Mutations at the interface of a minibinder with 5-hydroxyisourate hydrolase

The binder covers a patch of 5-hydroxyisourate hydrolase from Pseudomonadota that is formed by β-strands and their neighbouring loops. Hydrophobic side chains lie exposed there, bordered by polar residues and open loop backbone. The binder, 75 residues long, meets this surface with its second and third helices and the loop between them. All structures and binding effects described here are computational predictions, and none is an experimental measurement.

Target sequence: MAVLTSHLLNGVDGSHAGHVGITLEQIDDDGTRRPVLDTRTDAGGRLSAEVEVDGAGSYEMVIASGDYFNDFDLPEAGVQFLTEIVIRFRMPDPAGRYHIPVIMAPHNFSCWWGN

Starting binder sequence: SKEDQVKKFEKLANNYLEQIDGYSEEFKDEKKQAKIELKDMLKVVKNLDEEDIEQLQKVAKQVFNQFKQKVKAKQ

Computed backbone of the complex, before any changes:
């Protein structure tokens, strides 16, 4: 089992992004998609999940940032451009630990691997 | 300590912001984009775990280097 973790942070005010919808799909070489995870971050903006992983597969994590910012009282920010964040990656070690922190905002995002 | 890593990151990111401010206003769009990214990082850094702060330093450096490359491409 691999361990997938994330920490979502709000780039507008610096807060933890709690209760944000997250899905994960496995994408096979033939393009077939299989649901793996459908959850929300906790109140501290964190995801921690054990997932059964095919080391050869691709994975796509979708973060429902648009729904989050629709519920967030935005000041004079412009039109919300990003409706969701999609990160495609591999988990080549099926027993590995993978941590993907994300700073999200209505018009941009940054993500990186945390060790 | 986490507080030391936060202070180190804040010093690094503010130094990049100062260097960006020194560029001509002909690059105002490139300056604005890089500054938004660095300022968003500054807003969140206190709430990150130590390991994420350490990696965020590398991301901040990449933002600054990409800004310099965009400026060079316009010259």
């Amino acid at each position: 089992m691999a361990v997938l973790t994330s920490h979502l942070l709000n780039g507008v005010d610096g807060s933890h992004a709690g209760h944000v919808g997250i899905t994960l799909e496995q994408i096979d070489d033939d393009g077939t998609r299989r649901p793996v995870l459908d959850t929300r971050t906790d109140a501290g903006g964190r995801l921690s999940a054990e997932v059964e992983v095919d080391g050869a597969g691709s994975y796509e994590m979708v973060i429902a940032s648009g729904d989050y910012f629709n519920d967030f009282d935005l000041p004079e920010a412009g039109v919300q451009f990003l409706t969701e964040i999609v990160i495609r990656f591999r988990m080549p070690d099926p027993a590995g630990r993978y941590h993907i922190p994300v700073i999200m905002a209505p018009h941009n995002f940054s993500c990186w691997w945390g060790n | 300590s986490k507080e030391d890593q936060v202070k180190k990151f804040e010093k690094l990111a503010n130094n990049y912001l100062e260097q960006i401010d020194g560029y001509s206003e002909e690059f105002k769009d490139e300056k604005k984009q890089a500054k938004i990214e660095l300022k968003d990082m500054l807003k969140v850094v206190k709430n990150l775990d130590e390991e994420d702060i350490e990696q965020l330093q590398k991301v901040a450096k990449q933002v600054f280097n990409q800004f310099k490359q965009k400026v060079k491409a316009k010259q």

Each round mutates the best binder so far, called the reference, and is compared with it. The starting design is the first reference.

1. The binder is changed by N47V+L56E, and a large impairment of binding is predicted. In the reference, N47 in helix 2 hydrogen-bonds to the backbone of target G14 and rests against H16, while L56 in helix 3 lies on target W112. The variant has no reliable pose. Valine cannot form that hydrogen bond, and glutamate brings charge to an aromatic surface, so either could be responsible.

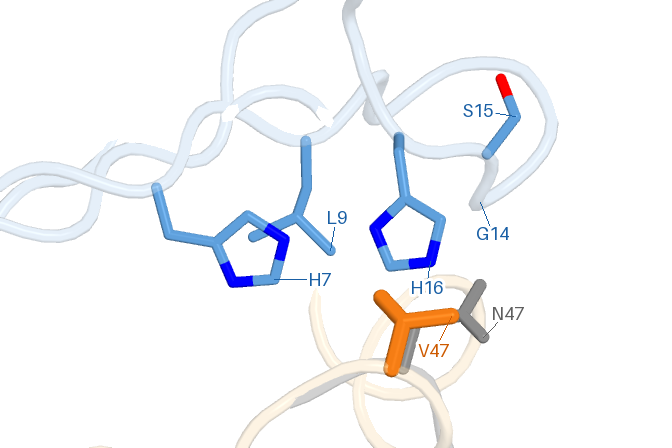
N47V overlaid on the earlier design's pose near target G14 and H16, with the old side chain gray, the new one orange and target residues blue. The close-ups each come from a single predicted structure, whose polar contacts are dashed; the text goes by what most predictions agree on, which may be fewer bonds.

2. With Q55E, the binder is predicted to perform much like the reference. Q55 in helix 3 touches target W112 and G114, whereas the glutamate, similar in size but charged, keeps only G114. This position's contact with the tryptophan therefore seems to contribute little. Q55 is retained.

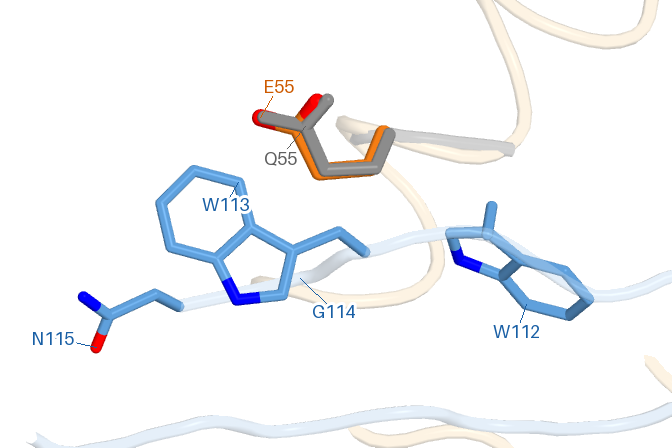
Q55E beside target W112 and G114.

3. The E37L+K43R mutations, both in helix 2, enhance predicted affinity. E37 only grazes target S110, whereas leucine settles against N108. At position 43, lysine's hydrogen bond to the backbone of target V12 gives way to one from arginine to the backbone of G11. Closer packing or the guanidinium group's capacity to donate hydrogen bonds could account for the gain. Both mutations enter the reference.

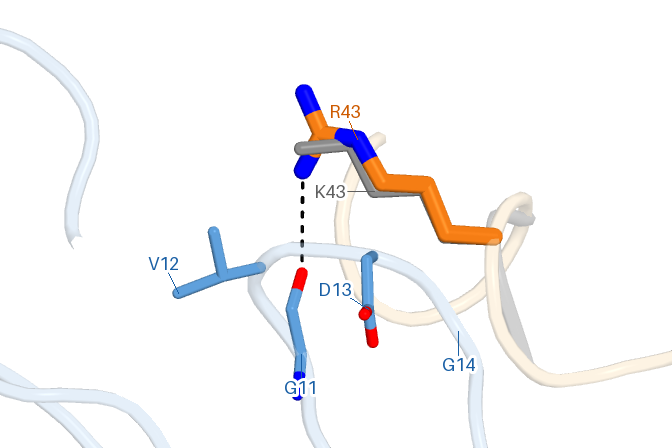
K43R beside the target loop from G11 to G14.

4. Changing the binder by D40E improves predicted binding. Aspartate at this helix 2 position lies against target G11. Glutamate keeps that contact and adds a hydrogen bond to N108, probably because its extra methylene brings the carboxylate within reach of the amide. E40 is carried forward.

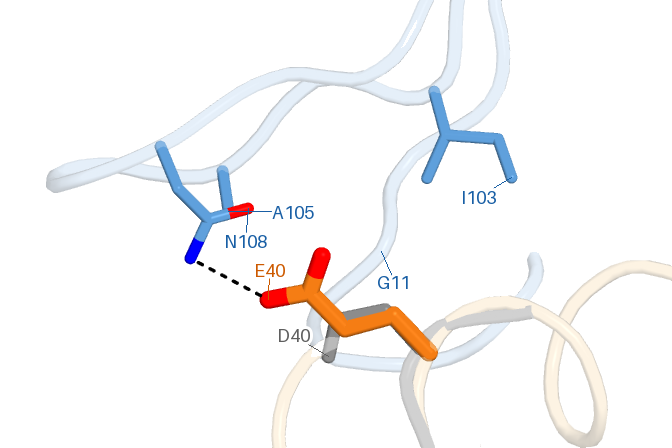
D40E with target G11 and N108.

5. The L48K+D49E variant is predicted to underperform the reference by a wide margin. In the binder's connecting loop, L48 sits against target L9 and W112, and D49 forms a salt bridge with target R46. The variant cannot be placed with confidence. Glutamate preserves the negative charge, making lysine on a hydrophobic surface the likelier cause, though this round does not separate them.

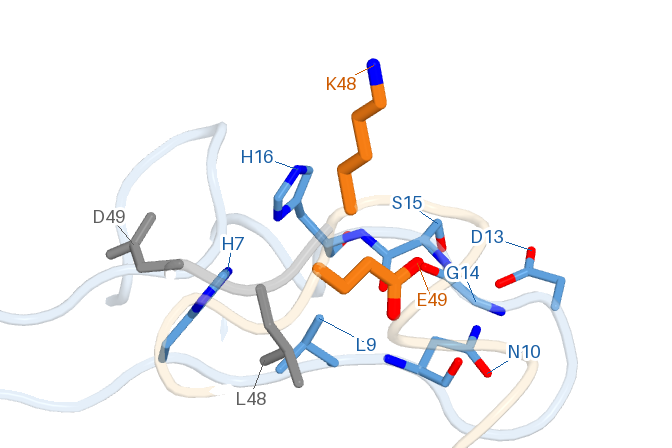
L48K+D49E overlaid on the earlier design's pose near target H7, L9 and H16.

6. The E40S mutation reduces predicted affinity. Serine hydrogen-bonds to the backbone of target G11, but gives up glutamate's packing on that residue and its bond to N108. Like the original aspartate, it appears too short to span both sides of the site. E40 stays.

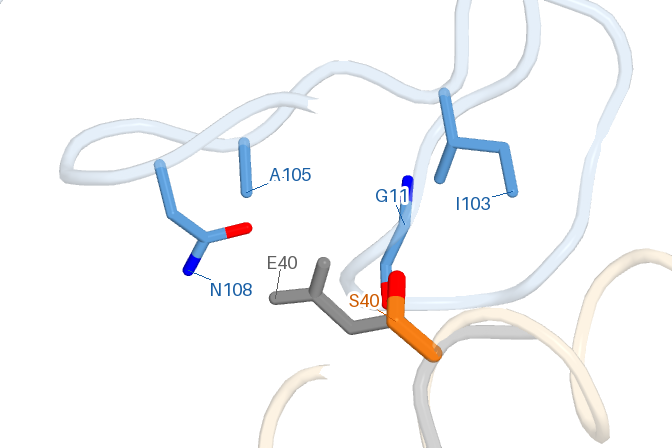
E40S with target G11 and N108.

7. When L48K is made alone, a large impairment of binding is predicted. The loop leucine that covers target L9 and W112 is gone, and no dependable pose emerges. This mutation is thus sufficient to explain round 5, presumably because an ammonium group is costly to bury between aliphatic and aromatic side chains.

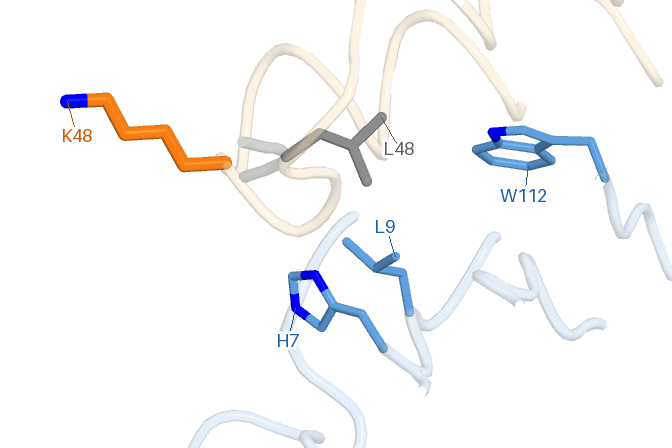
L48K overlaid on the earlier design's pose among target H7, L9 and W112.

8. With D49A+L56V, the binder is predicted to underperform the reference. Alanine in the loop hardly reaches target R46, so the salt bridge disappears. Valine in helix 3 still meets target W112, though it has less hydrophobic surface to offer than leucine. The lost charge pair is the more visible change, but either may contribute, and neither mutation is kept.

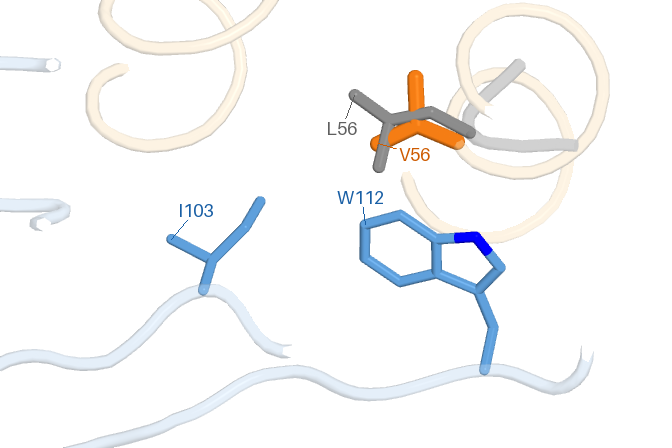
L56V with target I103 and W112.

9. The N47Y mutation sharply reduces predicted affinity. The small amide that bonds to the backbone of target G14 and fits against H16 becomes a bulky ring, and the variant has no trustworthy pose. Together with round 1, this suggests that the position needs a compact side chain with suitable hydrogen-bonding geometry.

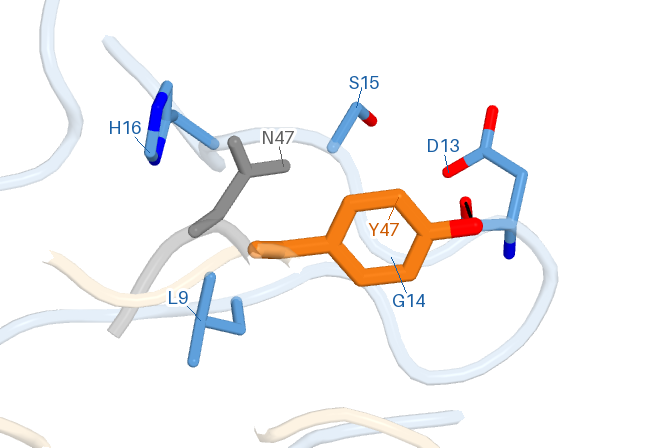
N47Y near target G14, S15 and H16.

10. The binder is changed by L37S+L48E, and predicted binding deteriorates greatly. The leucines that meet target N108 from helix 2, and L9 and W112 from the loop, are both replaced, and the pose becomes uncertain. Given round 7, the hydrophobic patch probably rejects a charge of either sign, although the serine may share in the loss.

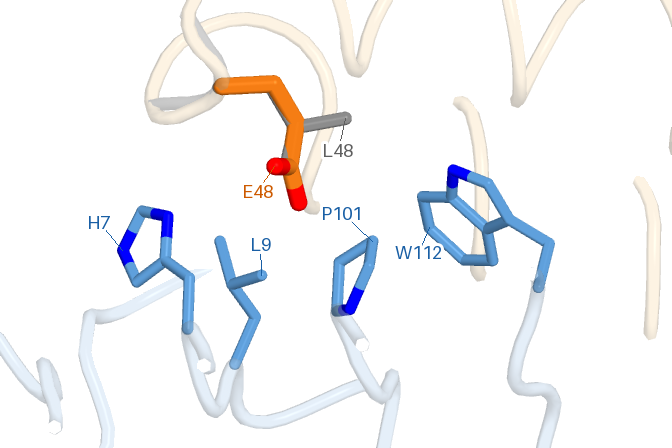
L48E overlaid on the earlier design's pose near target L9, P101 and W112.

11. The V44K variant is predicted to fall far below the reference. V44 in helix 2 is enclosed by target L9, G14 and I103, and with lysine no convincing complex is obtained. A long, charged side chain probably finds neither room nor solvation in this largely nonpolar space.

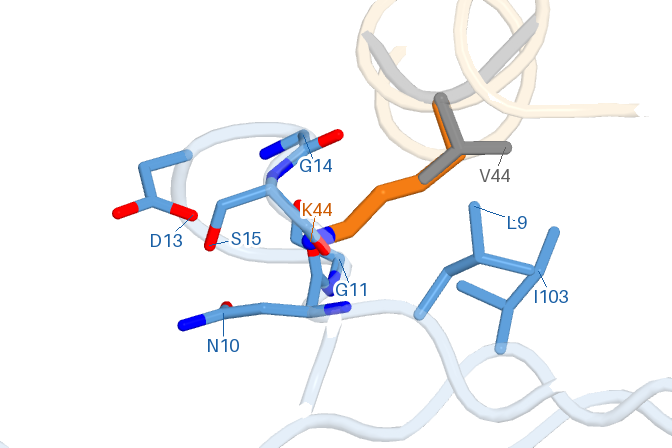
V44K overlaid on the earlier design's pose among target L9, G14 and I103.

12. The I36D+V44A mutations, both in helix 2, greatly enhance predicted affinity. I36 only brushes target N108, whereas aspartate hydrogen-bonds to H107. Alanine keeps valine's contacts with target L9 and I103 but not with G14, and binder L56 now also reaches I103. A smaller residue at 44 may let the helices sit closer, but its share cannot be separated from that of the new hydrogen bond. Both mutations join the reference.

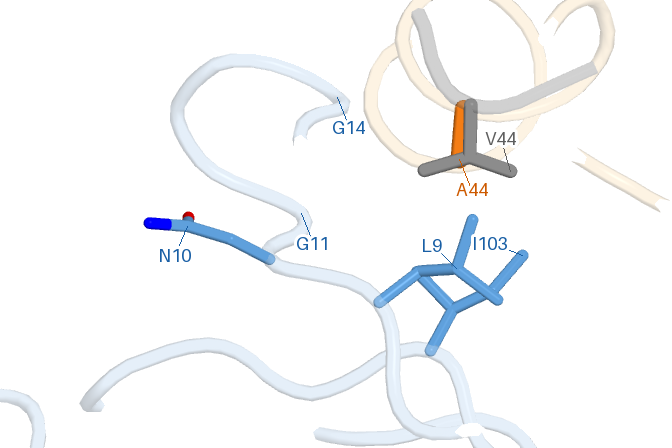
V44A among target L9, G14 and I103.

13. Changing the binder by L56F severely impairs predicted binding. Phenylalanine touches target I103 and W112 just as leucine does, and binder R43 gains a hydrogen bond to the V12 backbone. However, binder D36 loses its bond to H107, M41 its contact with I103, and D52 its backbone hydrogen bond to W112. Such scattered losses suggest that the larger ring shifts the whole binder.

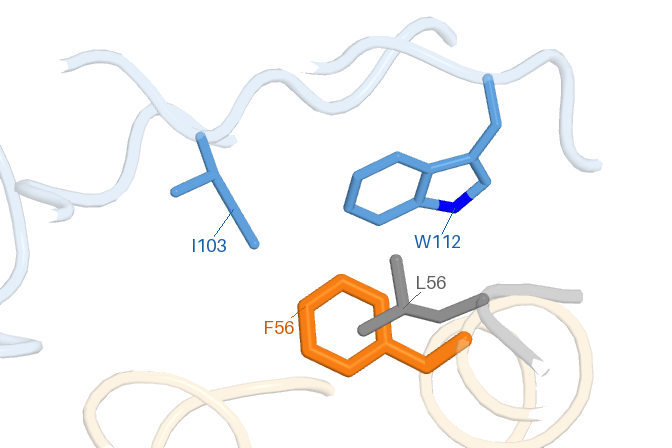
L56F against target I103 and W112.

14. With K32R+L37I in helix 2, the binder is predicted to underperform the reference. K32 lies at the fringe of target E76 and H107, and arginine makes no lasting contact. Isoleucine merely skims N108 and S110, where leucine rests on N108. Branching nearer the backbone may limit its reach, though the effect of either mutation alone is unknown. Both are discarded.

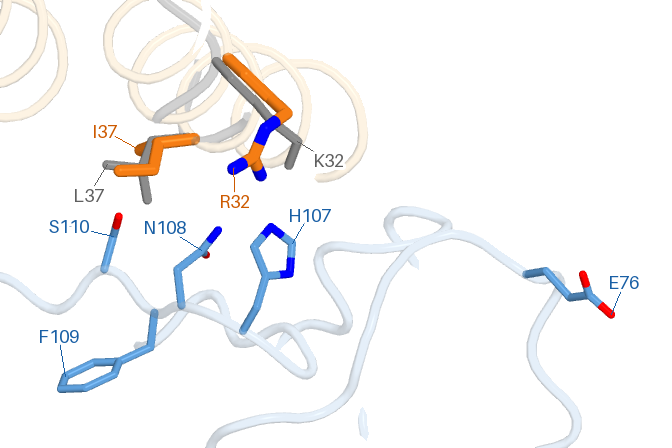
K32R+L37I near target E76, H107, N108 and S110.

15. The R43F+D52N mutations greatly reduce predicted affinity. R43 bonds to the backbone of target G11 and lies along D13, whereas phenylalanine only leans on V12. In helix 3, asparagine keeps D52's hydrogen bond to target H99 but loses the packing on P101 and the backbone bond to W112. Each mutation removes a charge and weakens polar anchoring, and either could drive the decline.

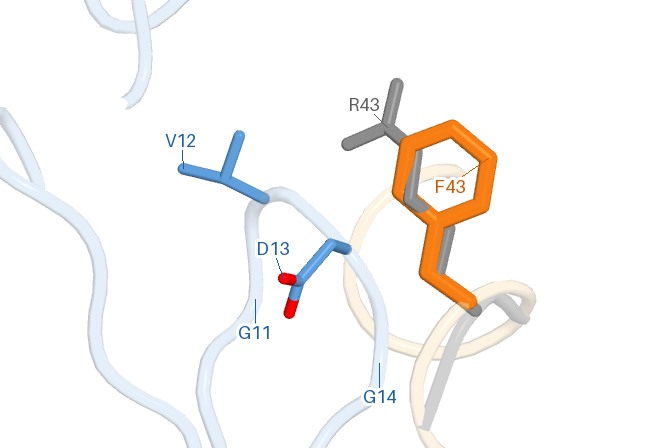
R43F beside target G11, V12 and D13.

16. The binder is changed by E40K+N47T, and a large loss of binding is predicted, with no reliable pose. Lysine reverses the charge of the helix 2 residue that links target G11 and N108. Threonine is polar, but may be too short to reproduce asparagine's bond to the G14 backbone. The individual effects are unresolved.

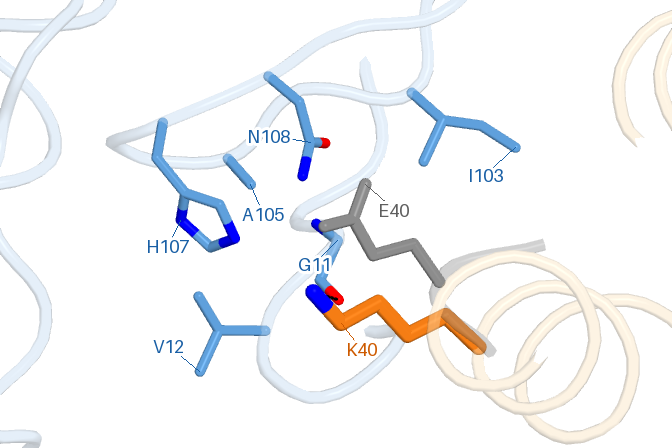
E40K near target G11, H107 and N108.

17. The E40Q+R43K variant is predicted to underperform the reference. Glutamine preserves the contact with target G11 and the bond to N108. Lysine lies against V12 and D13 without arginine's bond to the G11 backbone, and binder Q55 loses touch with G114. The contacts point toward position 43, but the loss of charge at 40 may also matter. E40 and R43 remain.

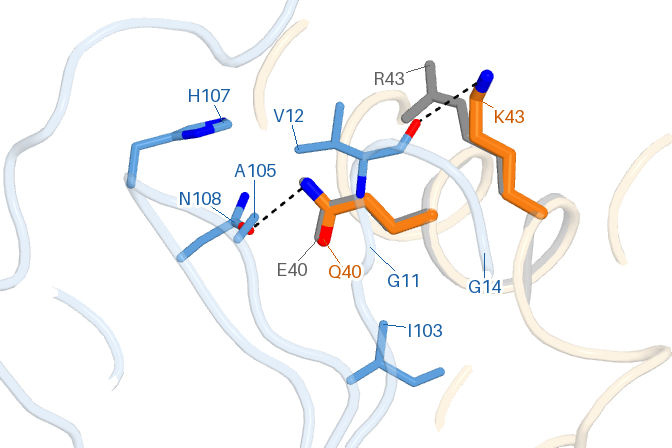
E40Q+R43K near target G11, V12 and N108.

18. The E40S mutation, now made in the reference that carries D36 and A44, again reduces predicted affinity. This time serine both packs against target G11 and bonds to its backbone, yet the link to N108 is still missing. The repeated result supports the inference that reaching N108 is what favors glutamate.

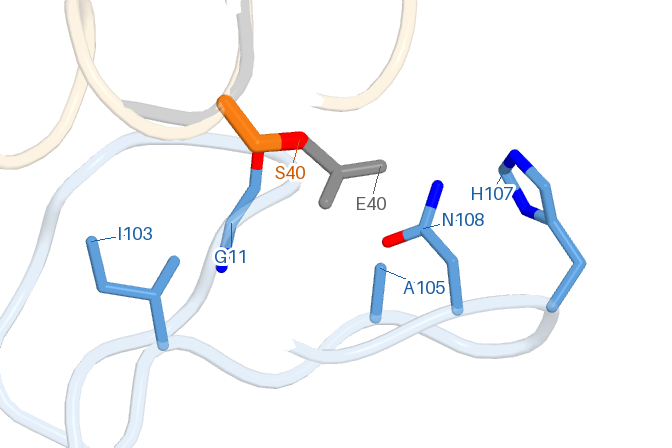
E40S with target G11, H107 and N108.

19. Changing the binder by L37Q has no clear net effect on predicted binding. Glutamine exchanges leucine's packing on target N108 for a hydrogen bond to S110, and binder Q55 loses its contact with G114. This edge of the interface apparently accepts either a nonpolar or a polar contact. L37 is retained.

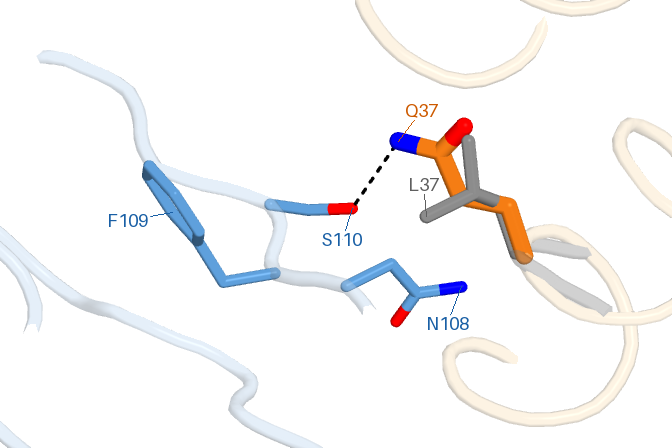
L37Q beside target N108 and S110.

The best design is the reference established in round 12. It carries I36D+E37L+D40E+K43R+V44A, all in helix 2, has a confidently modelled interface, and is predicted to bind far better than the starting design.

Final binder sequence: SKEDQVKKFEKLANNYLEQIDGYSEEFKDEKKQAKDLLKEMLRAVKNLDEEDIEQLQKVAKQVFNQFKQKVKAKQ

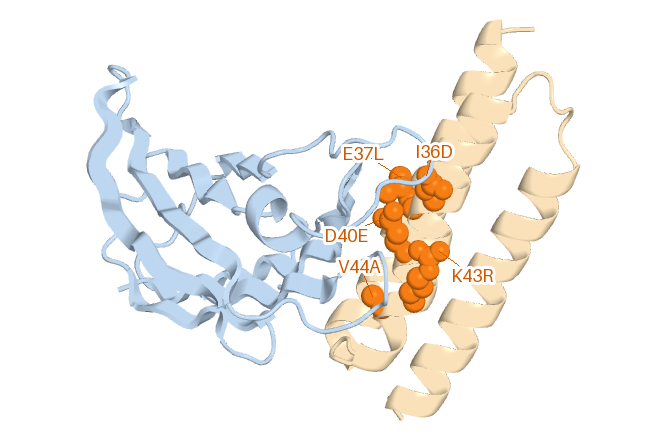
The final complex, with the target pale blue, the binder pale orange and the side chains that differ from the start shown as orange spheres.

The predictions favor a closely fitted hydrophobic centre over target L9, I103 and W112. The best design supplies it with a small residue at binder position 44 and leucines at 48 and 56, supported by M41 and V59, which were not varied. Lysine at 44 or 48 and phenylalanine at 56 are each strongly disfavored, so both buried charge and added bulk are best avoided here.

Around that centre, the predictions favor polar side chains of the appropriate reach. Binder N47 and R43 bond to the target backbone at G14 and G11, while E40 extends to N108 and D36 to H107. D49 pairs with target R46, and D52 engages H99, P101 and W112. Tyrosine at 47 and a short side chain at 40 are disfavored on their own, whereas the evidence for D36, R43, D49 and D52, as for A44, comes only from paired mutations. The edges allow more freedom, with leucine or glutamine at 37 and glutamine or glutamate at 55 predicted to serve about equally well.